# Substitutions in an antibody Fv against phosphomevalonate dehydratase small subunit

The target is the small subunit of an archaeal phosphomevalonate dehydratase: MKELNGRIISKGVVEGEAIISKSPISFLGGVNEEGIVTDKENELFGKSIANKIFVFPSGKGSTVGSYVIYGLAKRGLLKGMVNFESEPIVATGAILGKIPLVDKVNIDEIKDGDIVVVDGNTGTVKIKEQ

The starting Fv, with each chain numbered sequentially (H: heavy, L: light, target residues unprefixed): VH: QVQLVQSGAEVKKPGSSVKVSCKASGGIFDFLIISWVRQAPGQGLEYLGEVAPLFGLTNYNKKFKGRVTITADKSTSTAYMELSSLRSEDTAVYYCARLRPIGFLVKDTRAYWGQGTMVTVSS VL: DVVMTQSPLSLPVTLGQPASISCRSSQSLVLGDGNTQLNWFQQRPGQSPRRLIYKASNRDSGVPDRFSGSGSGTDFTLKISRVEAEDVGVYYCMQSAQTPLTFGQGTKLEIK

Predicted structure:
């Protein structure tokens, strides 16, 4: 089991399959209320982040993005997040949505489909060997 | 229905500050992103900034760089806009408004405007 | 910042005739979900603004059907099929795709 160290942003522990965006993501207009990536320019276009650990370098966009994250969390469509940089938009959405989030992680070490444990209580991400 | 009711008209001297209130009713205040827009006499509409009450997050028009402070008080369902270092060109009607609905969290996506607050800056 | 440009800035219209107002944005207002974040507001003399159109073409509740919005990307039009006396006022386009929210200069509609 490989362990990555990061910064605690939002507490909680979750395990799931990683889905990776290599590009910054805008939650406003880039992810719909069902958890589908709707940004046609993103490599995840048409794919669901629901029930996965969403891995991305950073968010982009406006204060509405925090409400999108919160709404996905309340609908049970967002399991956990890992990124390199959490803007206030992403961080506050995760905290109030009670979605575990660890940032300052070298996300290049996580591969699409890896089973990961996001430990928002210790600030660590564990990659299970398959 | 959402209603936005603003504080009354103000007359201010140059160099002072003004704080305008915007009390919201008829909705879930946490989900009302409150924007502030002003209109100088005979002029168009100009956005100052906004606050997302659930998060306390703000965005400001950089034109006003450091002179505008926008806050939300969830306990009274009231947003505030404070403009400091007032100049005569800040004479305007100041509106609060809901311009950015969050469609999948609330069903009511209408725009709502306060009645406006006249702020006059003169020596 | 997204620059919004309206034309004309002054629009005298004969009662009962059509009116058309153009709005152009300096960049696309289409979000990743395909929605266009362009709004039209009416401000009657002495009143707060009132939204007429959202998402470029959707008429707001209680807005008469003589008002219609169209356009895509960066070029938008508000049309009034038959101008009535109550339509006097200033019309603004506004983009809500990104902050700061920005308005066109306004188009003053008058009955001649």

Every structure and binding outcome here comes from computational prediction, and none is measured.

Round 1. We begin with H:Phe104Leu in CDR-H3, and predicted affinity falls. The phenylalanine rests against the target's Glu33, Val68 and Gly71. Leucine keeps the first two and trades Gly71 for Arg75. Both side chains are hydrophobic, so the difference may lie in how well a broad, flat ring covers this surface. The starting design remains the running best.

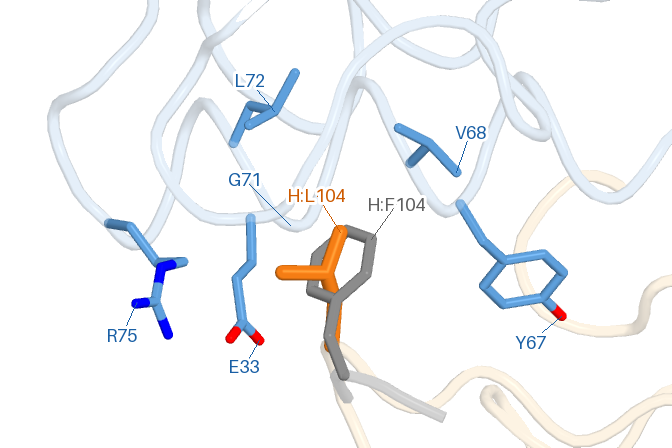
H:Phe104Leu, with the old side chain gray, the new one orange, and target residues including Glu33, Val68 and Gly71 blue. The close-ups each come from a single predicted structure, whose polar contacts are dashed; the text counts only contacts that most of the models share.

Round 2. L:Gly32Asn, in CDR-L1, scores far below the running best. The glycine only grazes target loop residues Gly29, Thr38, Asp39 and Lys40. With asparagine, the complex cannot be modelled reliably, so we have no new contacts to read. The loop may need glycine's small size or its backbone freedom.

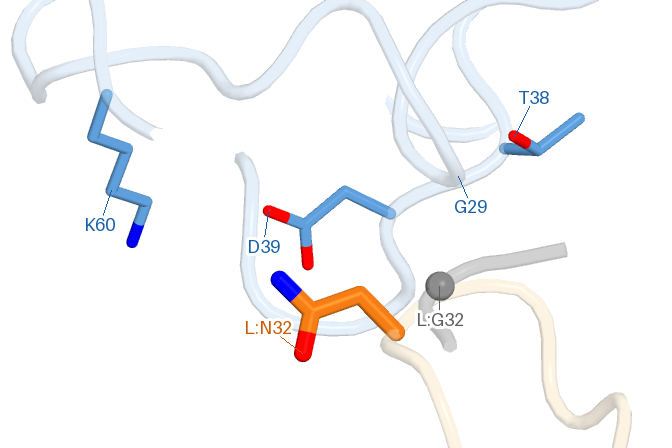
L:Gly32Asn beside target Gly29, Thr38, Asp39 and Lys60.

Round 3. L:Leu29Val, in the same loop, is predicted to strengthen binding greatly. Neither residue makes a consistent contact with the target, so direct contacts do not explain the gain. The shorter, beta-branched valine might change how CDR-L1 sits. We carry it forward in the new running best.

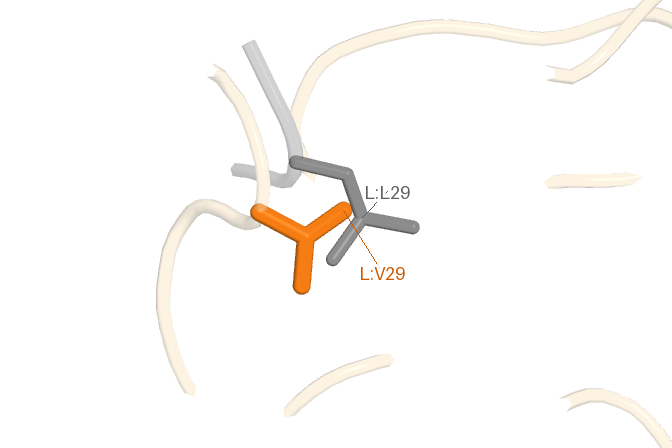
L:Leu29Val, with no target residue near enough to show.

Round 4. With L:Leu31Trp, predicted affinity falls sharply. This CDR-L1 leucine lies against the target's Leu28 and Gly29, while the tryptophan variant has no dependable placement on the target. A plausible reading is that the indole is too bulky for this spot.

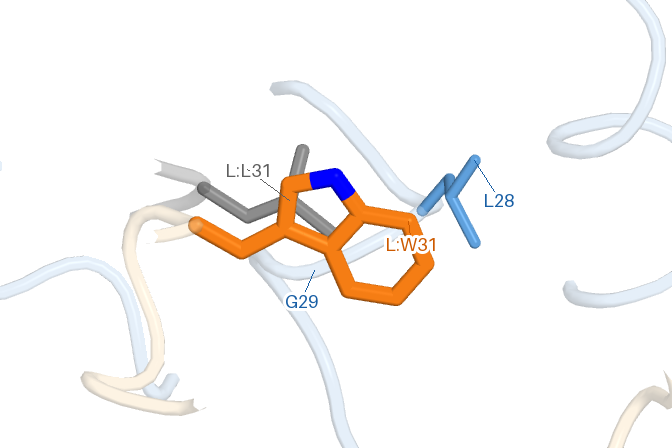
L:Leu31Trp next to target Leu28 and Gly29.

Round 5. H:Phe104Asn is computed to be unfavorable. Where the ring presses on Glu33, Val68 and Gly71, asparagine merely brushes the surface, and H:Leu57 loses its contact with Thr63. A short polar amide is probably a poor partner for a nonpolar side chain such as Val68.

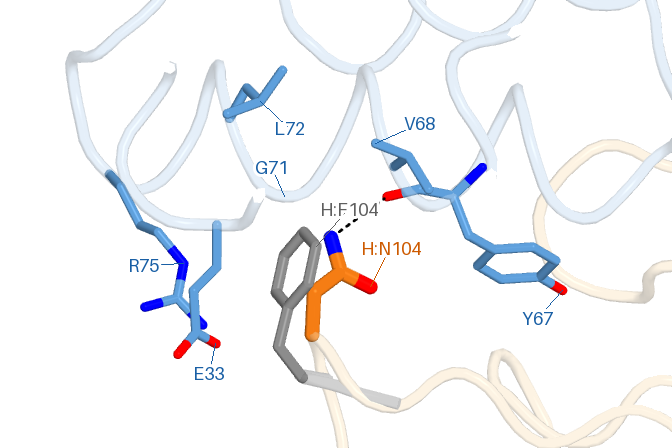
H:Phe104Asn among target Glu33, Tyr67, Val68, Gly71 and Arg75.

Round 6. The L:Asp33Gln variant is predicted to bind much more weakly. The CDR-L1 aspartate touches Gly29 and Thr38, and its backbone hydrogen-bonds to that of Gly29. Glutamine only skims Thr38 and Phe45. The running best's backbone bond between L:Gly32 and Lys40 also goes, as does the H:Leu57 contact with Thr63. Since changing a side chain costs two backbone bonds, aspartate may be holding the loop in shape.

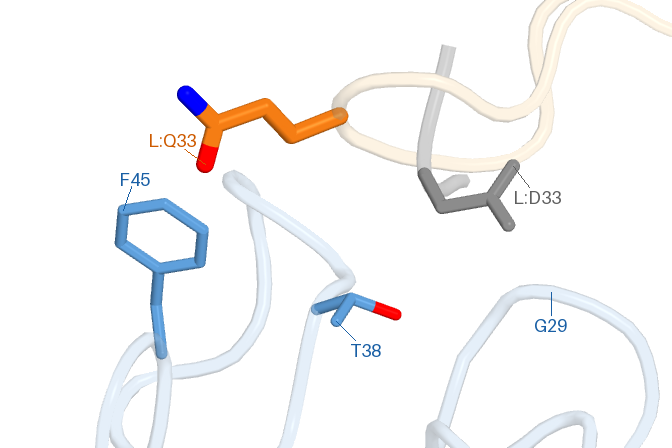
L:Asp33Gln with target Gly29, Thr38 and Phe45.

Round 7. L:Gly32Asp is computed to be strongly unfavorable. The backbone bond to Lys40 disappears, and the new carboxylate sits against the target's Asp39, where like charges should repel. H:Phe55 also leaves Tyr70, and L:Leu31 leaves Gly29. Neutral asparagine fares badly here too, so repulsion probably adds to a more basic need for glycine.

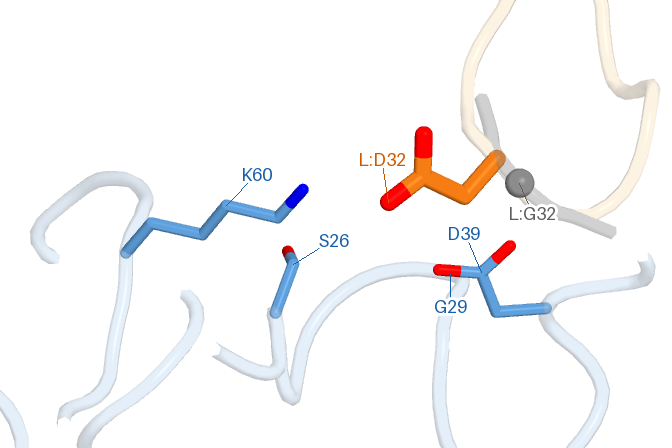
L:Gly32Asp near target Ser26, Gly29, Asp39 and Lys60.

Round 8. H:Leu54Ile/H:Arg100Trp/H:Leu105Ala, spanning CDR-H2 and CDR-H3, scores far below the running best. Beforehand, H:Leu54 meets Tyr67, Tyr70 and Leu96, H:Arg100 hydrogen-bonds to Ser62 and leans on Val64, and H:Leu105 touches Tyr67. Afterward there is no trustworthy model of the complex. Altered branching, added bulk and a trimmed side chain could each matter, and we cannot separate them.

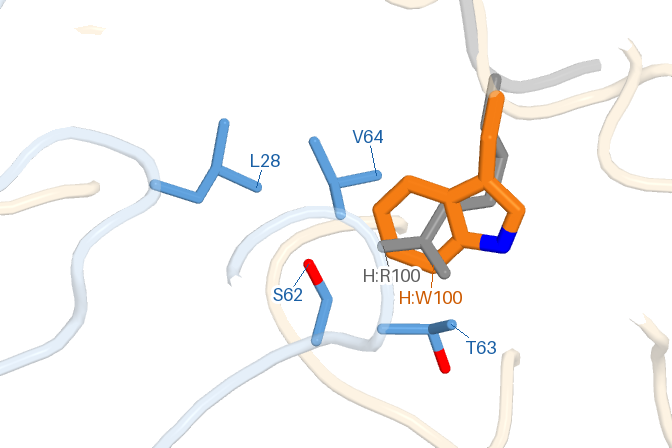
H:Arg100Trp facing target Leu28, Ser62, Thr63 and Val64.

Round 9. With H:Phe31Tyr/H:Ile102Val/H:Gly103Ser, predicted affinity rises. In CDR-H1, the tyrosine keeps phenylalanine's contact with Tyr67, drops Tyr70 and hydrogen-bonds to Lys74, presumably through its added hydroxyl. In CDR-H3, valine meets Tyr67 as isoleucine does, and neither H:Gly103 nor H:Ser103 holds a lasting contact. Next door, H:Phe104 gains Asn32 and Leu72. The new bond or the wider packing could help, but no single substitution can take the credit. All three join the running best.

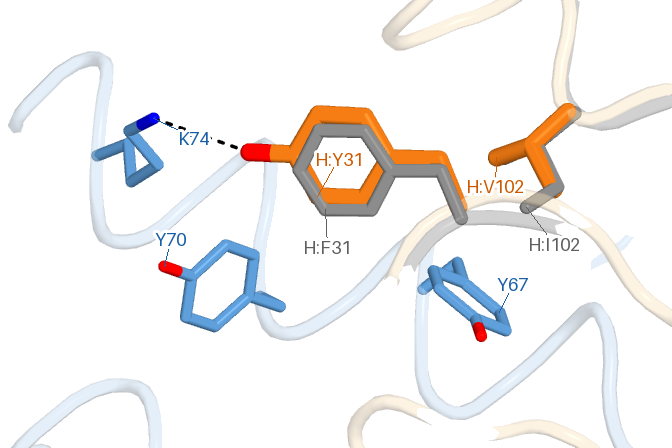
H:Phe31Tyr/H:Ile102Val alongside target Tyr67, Tyr70 and Lys74.

Round 10. H:Val102Pro scores above the running best. Both residues rest on Tyr67, and the differences appear around them. H:Leu57 gains Thr63, H:Leu105 gains Gly71, H:Phe104 exchanges Asn32 for Arg75, and H:Leu54 loses Leu96. Proline restricts the backbone and may hold CDR-H3 in a shape that suits the target helix. We keep it.

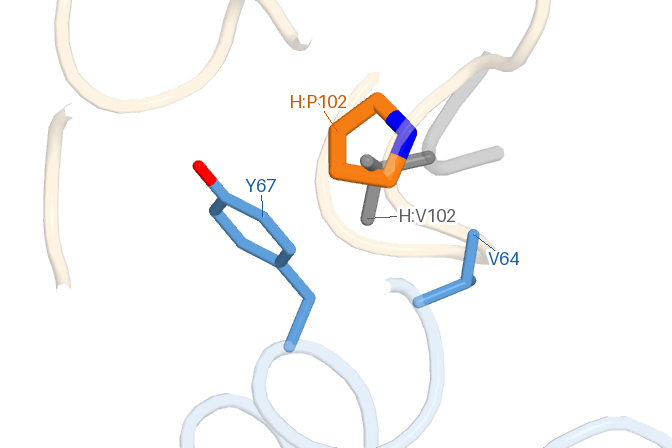
H:Val102Pro with target Val64 and Tyr67.

Round 11. H:Phe104His is predicted to weaken binding. Phenylalanine now spans Glu33, Val68, Gly71, Leu72 and Arg75. Histidine keeps the first two, adds Asn32 and hydrogen-bonds to the backbone of target Val31, but gives up the other three. The new bond apparently does not repay the packing lost along the helix.

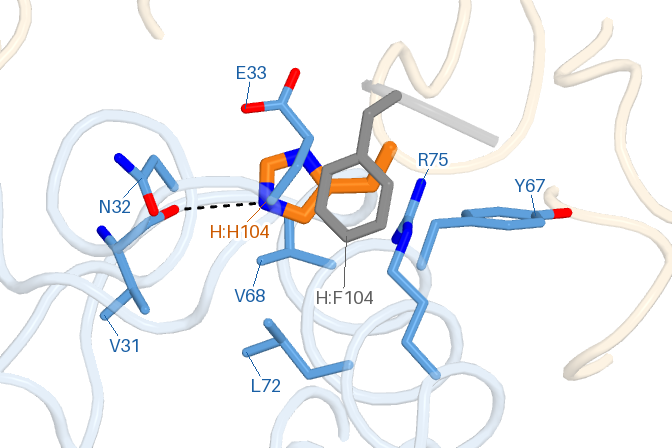
H:Phe104His amid target Val31, Asn32, Glu33, Val68, Leu72 and Arg75.

Round 12. For H:Phe104Pro, predicted affinity falls steeply. Of the ring's partners, only Glu33 remains. Elsewhere H:Leu54 regains Leu96, while H:Phe55 loses Gly93. Proline lacks phenylalanine's reach and may also distort the loop, which would explain why it costs more than leucine, asparagine or histidine.

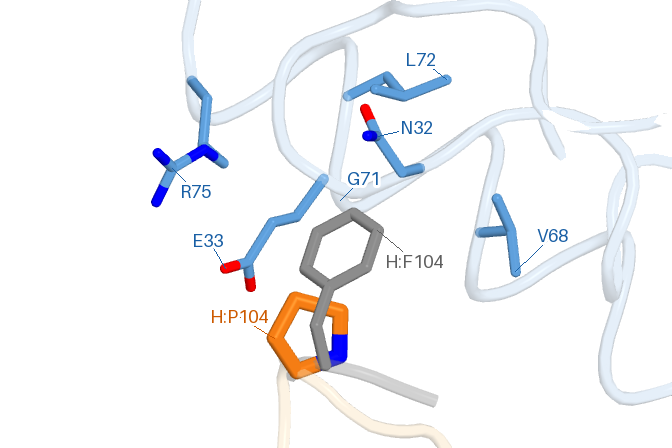
H:Phe104Pro opposite target Glu33, Val68, Gly71, Leu72 and Arg75.

Round 13. H:Leu54Gly, in CDR-H2, is computed to be highly unfavorable. Leucine nestles against Tyr67 and Tyr70, whereas glycine makes only glancing contact with Tyr67 and Leu96. Its neighbors slip too, with H:Phe55 losing Gly93 and H:Leu57 losing Ile89. Removing the side chain likely uncovers hydrophobic surface and loosens the loop.

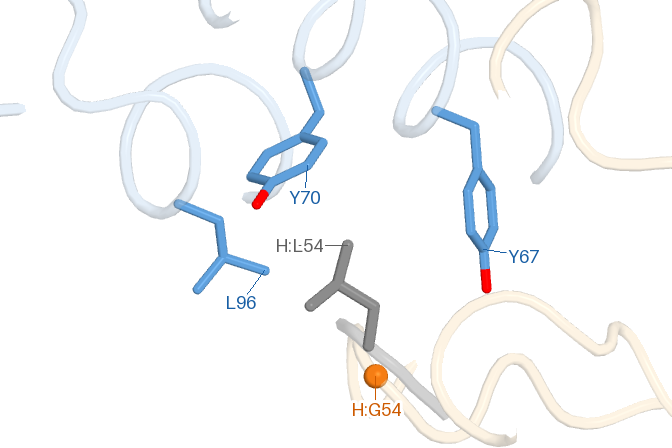
H:Leu54Gly beside target Tyr67, Tyr70 and Leu96.

Round 14. The L:Leu31Val variant is predicted to bind far more weakly. Leucine reaches Leu28 and Gly29, but the shorter valine keeps no stable hold on the target. L:Asp33 also loses Thr38, H:Phe55 loses Gly93, and H:Leu57 loses Thr63. Taken with the tryptophan result, this suggests that the site needs leucine's size and shape as well as its hydrophobicity.

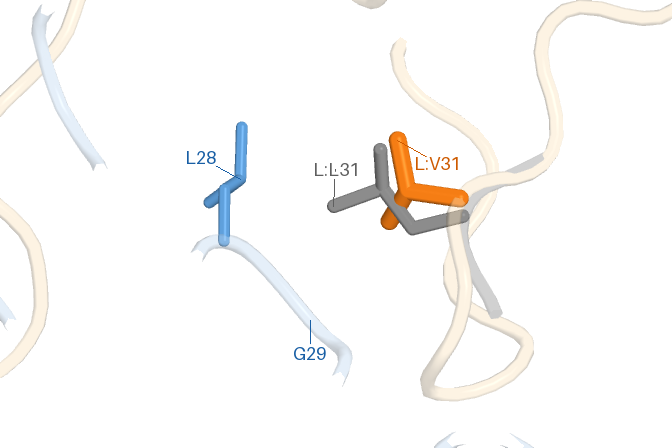
L:Leu31Val near target Leu28 and Gly29.

Round 15. H:Arg100Phe, in CDR-H3, scores below the running best. Phenylalanine preserves the packing against Val64 but cannot replace arginine's hydrogen bond to Ser62, and H:Leu105 loses Tyr70. Arginine seems suited to both jobs, with its aliphatic stem and polar tip.

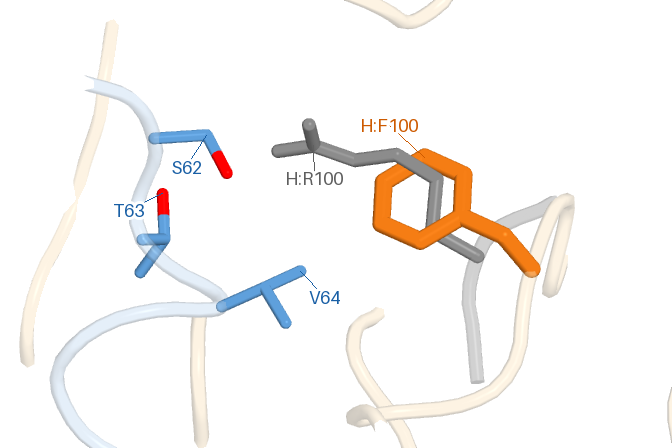
H:Arg100Phe with target Ser62, Thr63 and Val64.

Round 16. H:Arg100Pro/H:Pro101Gly/H:Phe104Pro is predicted to weaken binding greatly. It replaces the arginine bonded to Ser62, a proline that lightly touches Val64, and the ring lying along the helix. The resulting complex is too uncertain for us to assign contacts. H:Phe104Pro is very costly alone and may be enough to explain this, while the effects of the other two remain unknown.

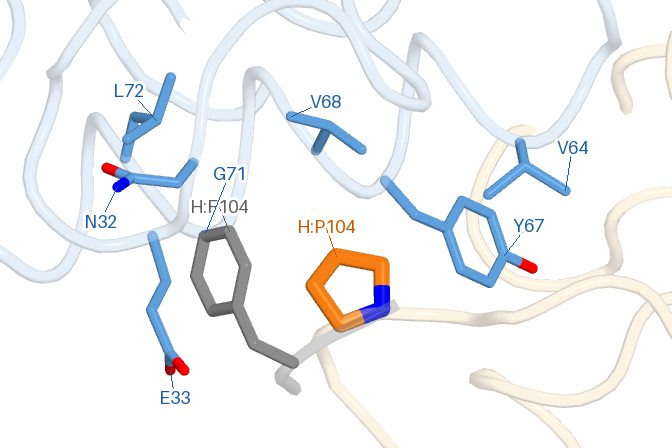
H:Phe104Pro in the triple variant, with target residues including Glu33, Val64, Tyr67 and Val68.

The overall best is the design from round 10. It carries L:Leu29Val/H:Phe31Tyr/H:Ile102Pro/H:Gly103Ser relative to the start, and is predicted to bind far more tightly, with a confidently modelled interface.

Its sequence is: VH: QVQLVQSGAEVKKPGSSVKVSCKASGGIFDYLIISWVRQAPGQGLEYLGEVAPLFGLTNYNKKFKGRVTITADKSTSTAYMELSSLRSEDTAVYYCARLRPPSFLVKDTRAYWGQGTMVTVSS VL: DVVMTQSPLSLPVTLGQPASISCRSSQSVVLGDGNTQLNWFQQRPGQSPRRLIYKASNRDSGVPDRFSGSGSGTDFTLKISRVEAEDVGVYYCMQSAQTPLTFGQGTKLEIK

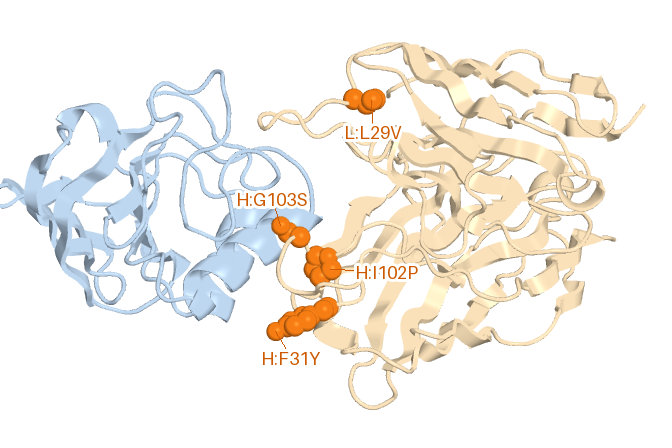
The whole final complex, with the target pale blue, the binder pale orange, and side chains that differ from the start as orange spheres.

What does this target want from a binder? The predictions favor broad hydrophobic cover of its helices, centered on Tyr67. H:Tyr31, H:Ile33, H:Ala52, H:Leu54, H:Phe55, H:Pro102 and H:Leu105 gather around that residue, while H:Phe55 and H:Leu57 extend the cover to the helix around Thr92. At H:104 they favor phenylalanine's nonpolar ring over every alternative tried, at H:102 proline over valine, and at H:54 leucine over glycine.

Hydrogen bonds border this patch. Arginine is favored at H:100, where it reaches Ser62. H:Glu50 bonds to Thr63 and the H:Asp30 backbone to Tyr67, though neither position is varied here. The bond from H:Tyr31 to Lys74 is absent from the final model, so it should not be taken as a requirement.

On the light chain, the predictions favor a close fit to the target's loops: leucine at L:31, glycine at L:32 and aspartate at L:33, with valine at L:29 apparently helping indirectly. They argue against resizing L:Leu31, placing a negative charge beside Asp39, disturbing the backbone bonds to Gly29 and Lys40, and trading the packing of H:Phe104 for a smaller or more polar side chain.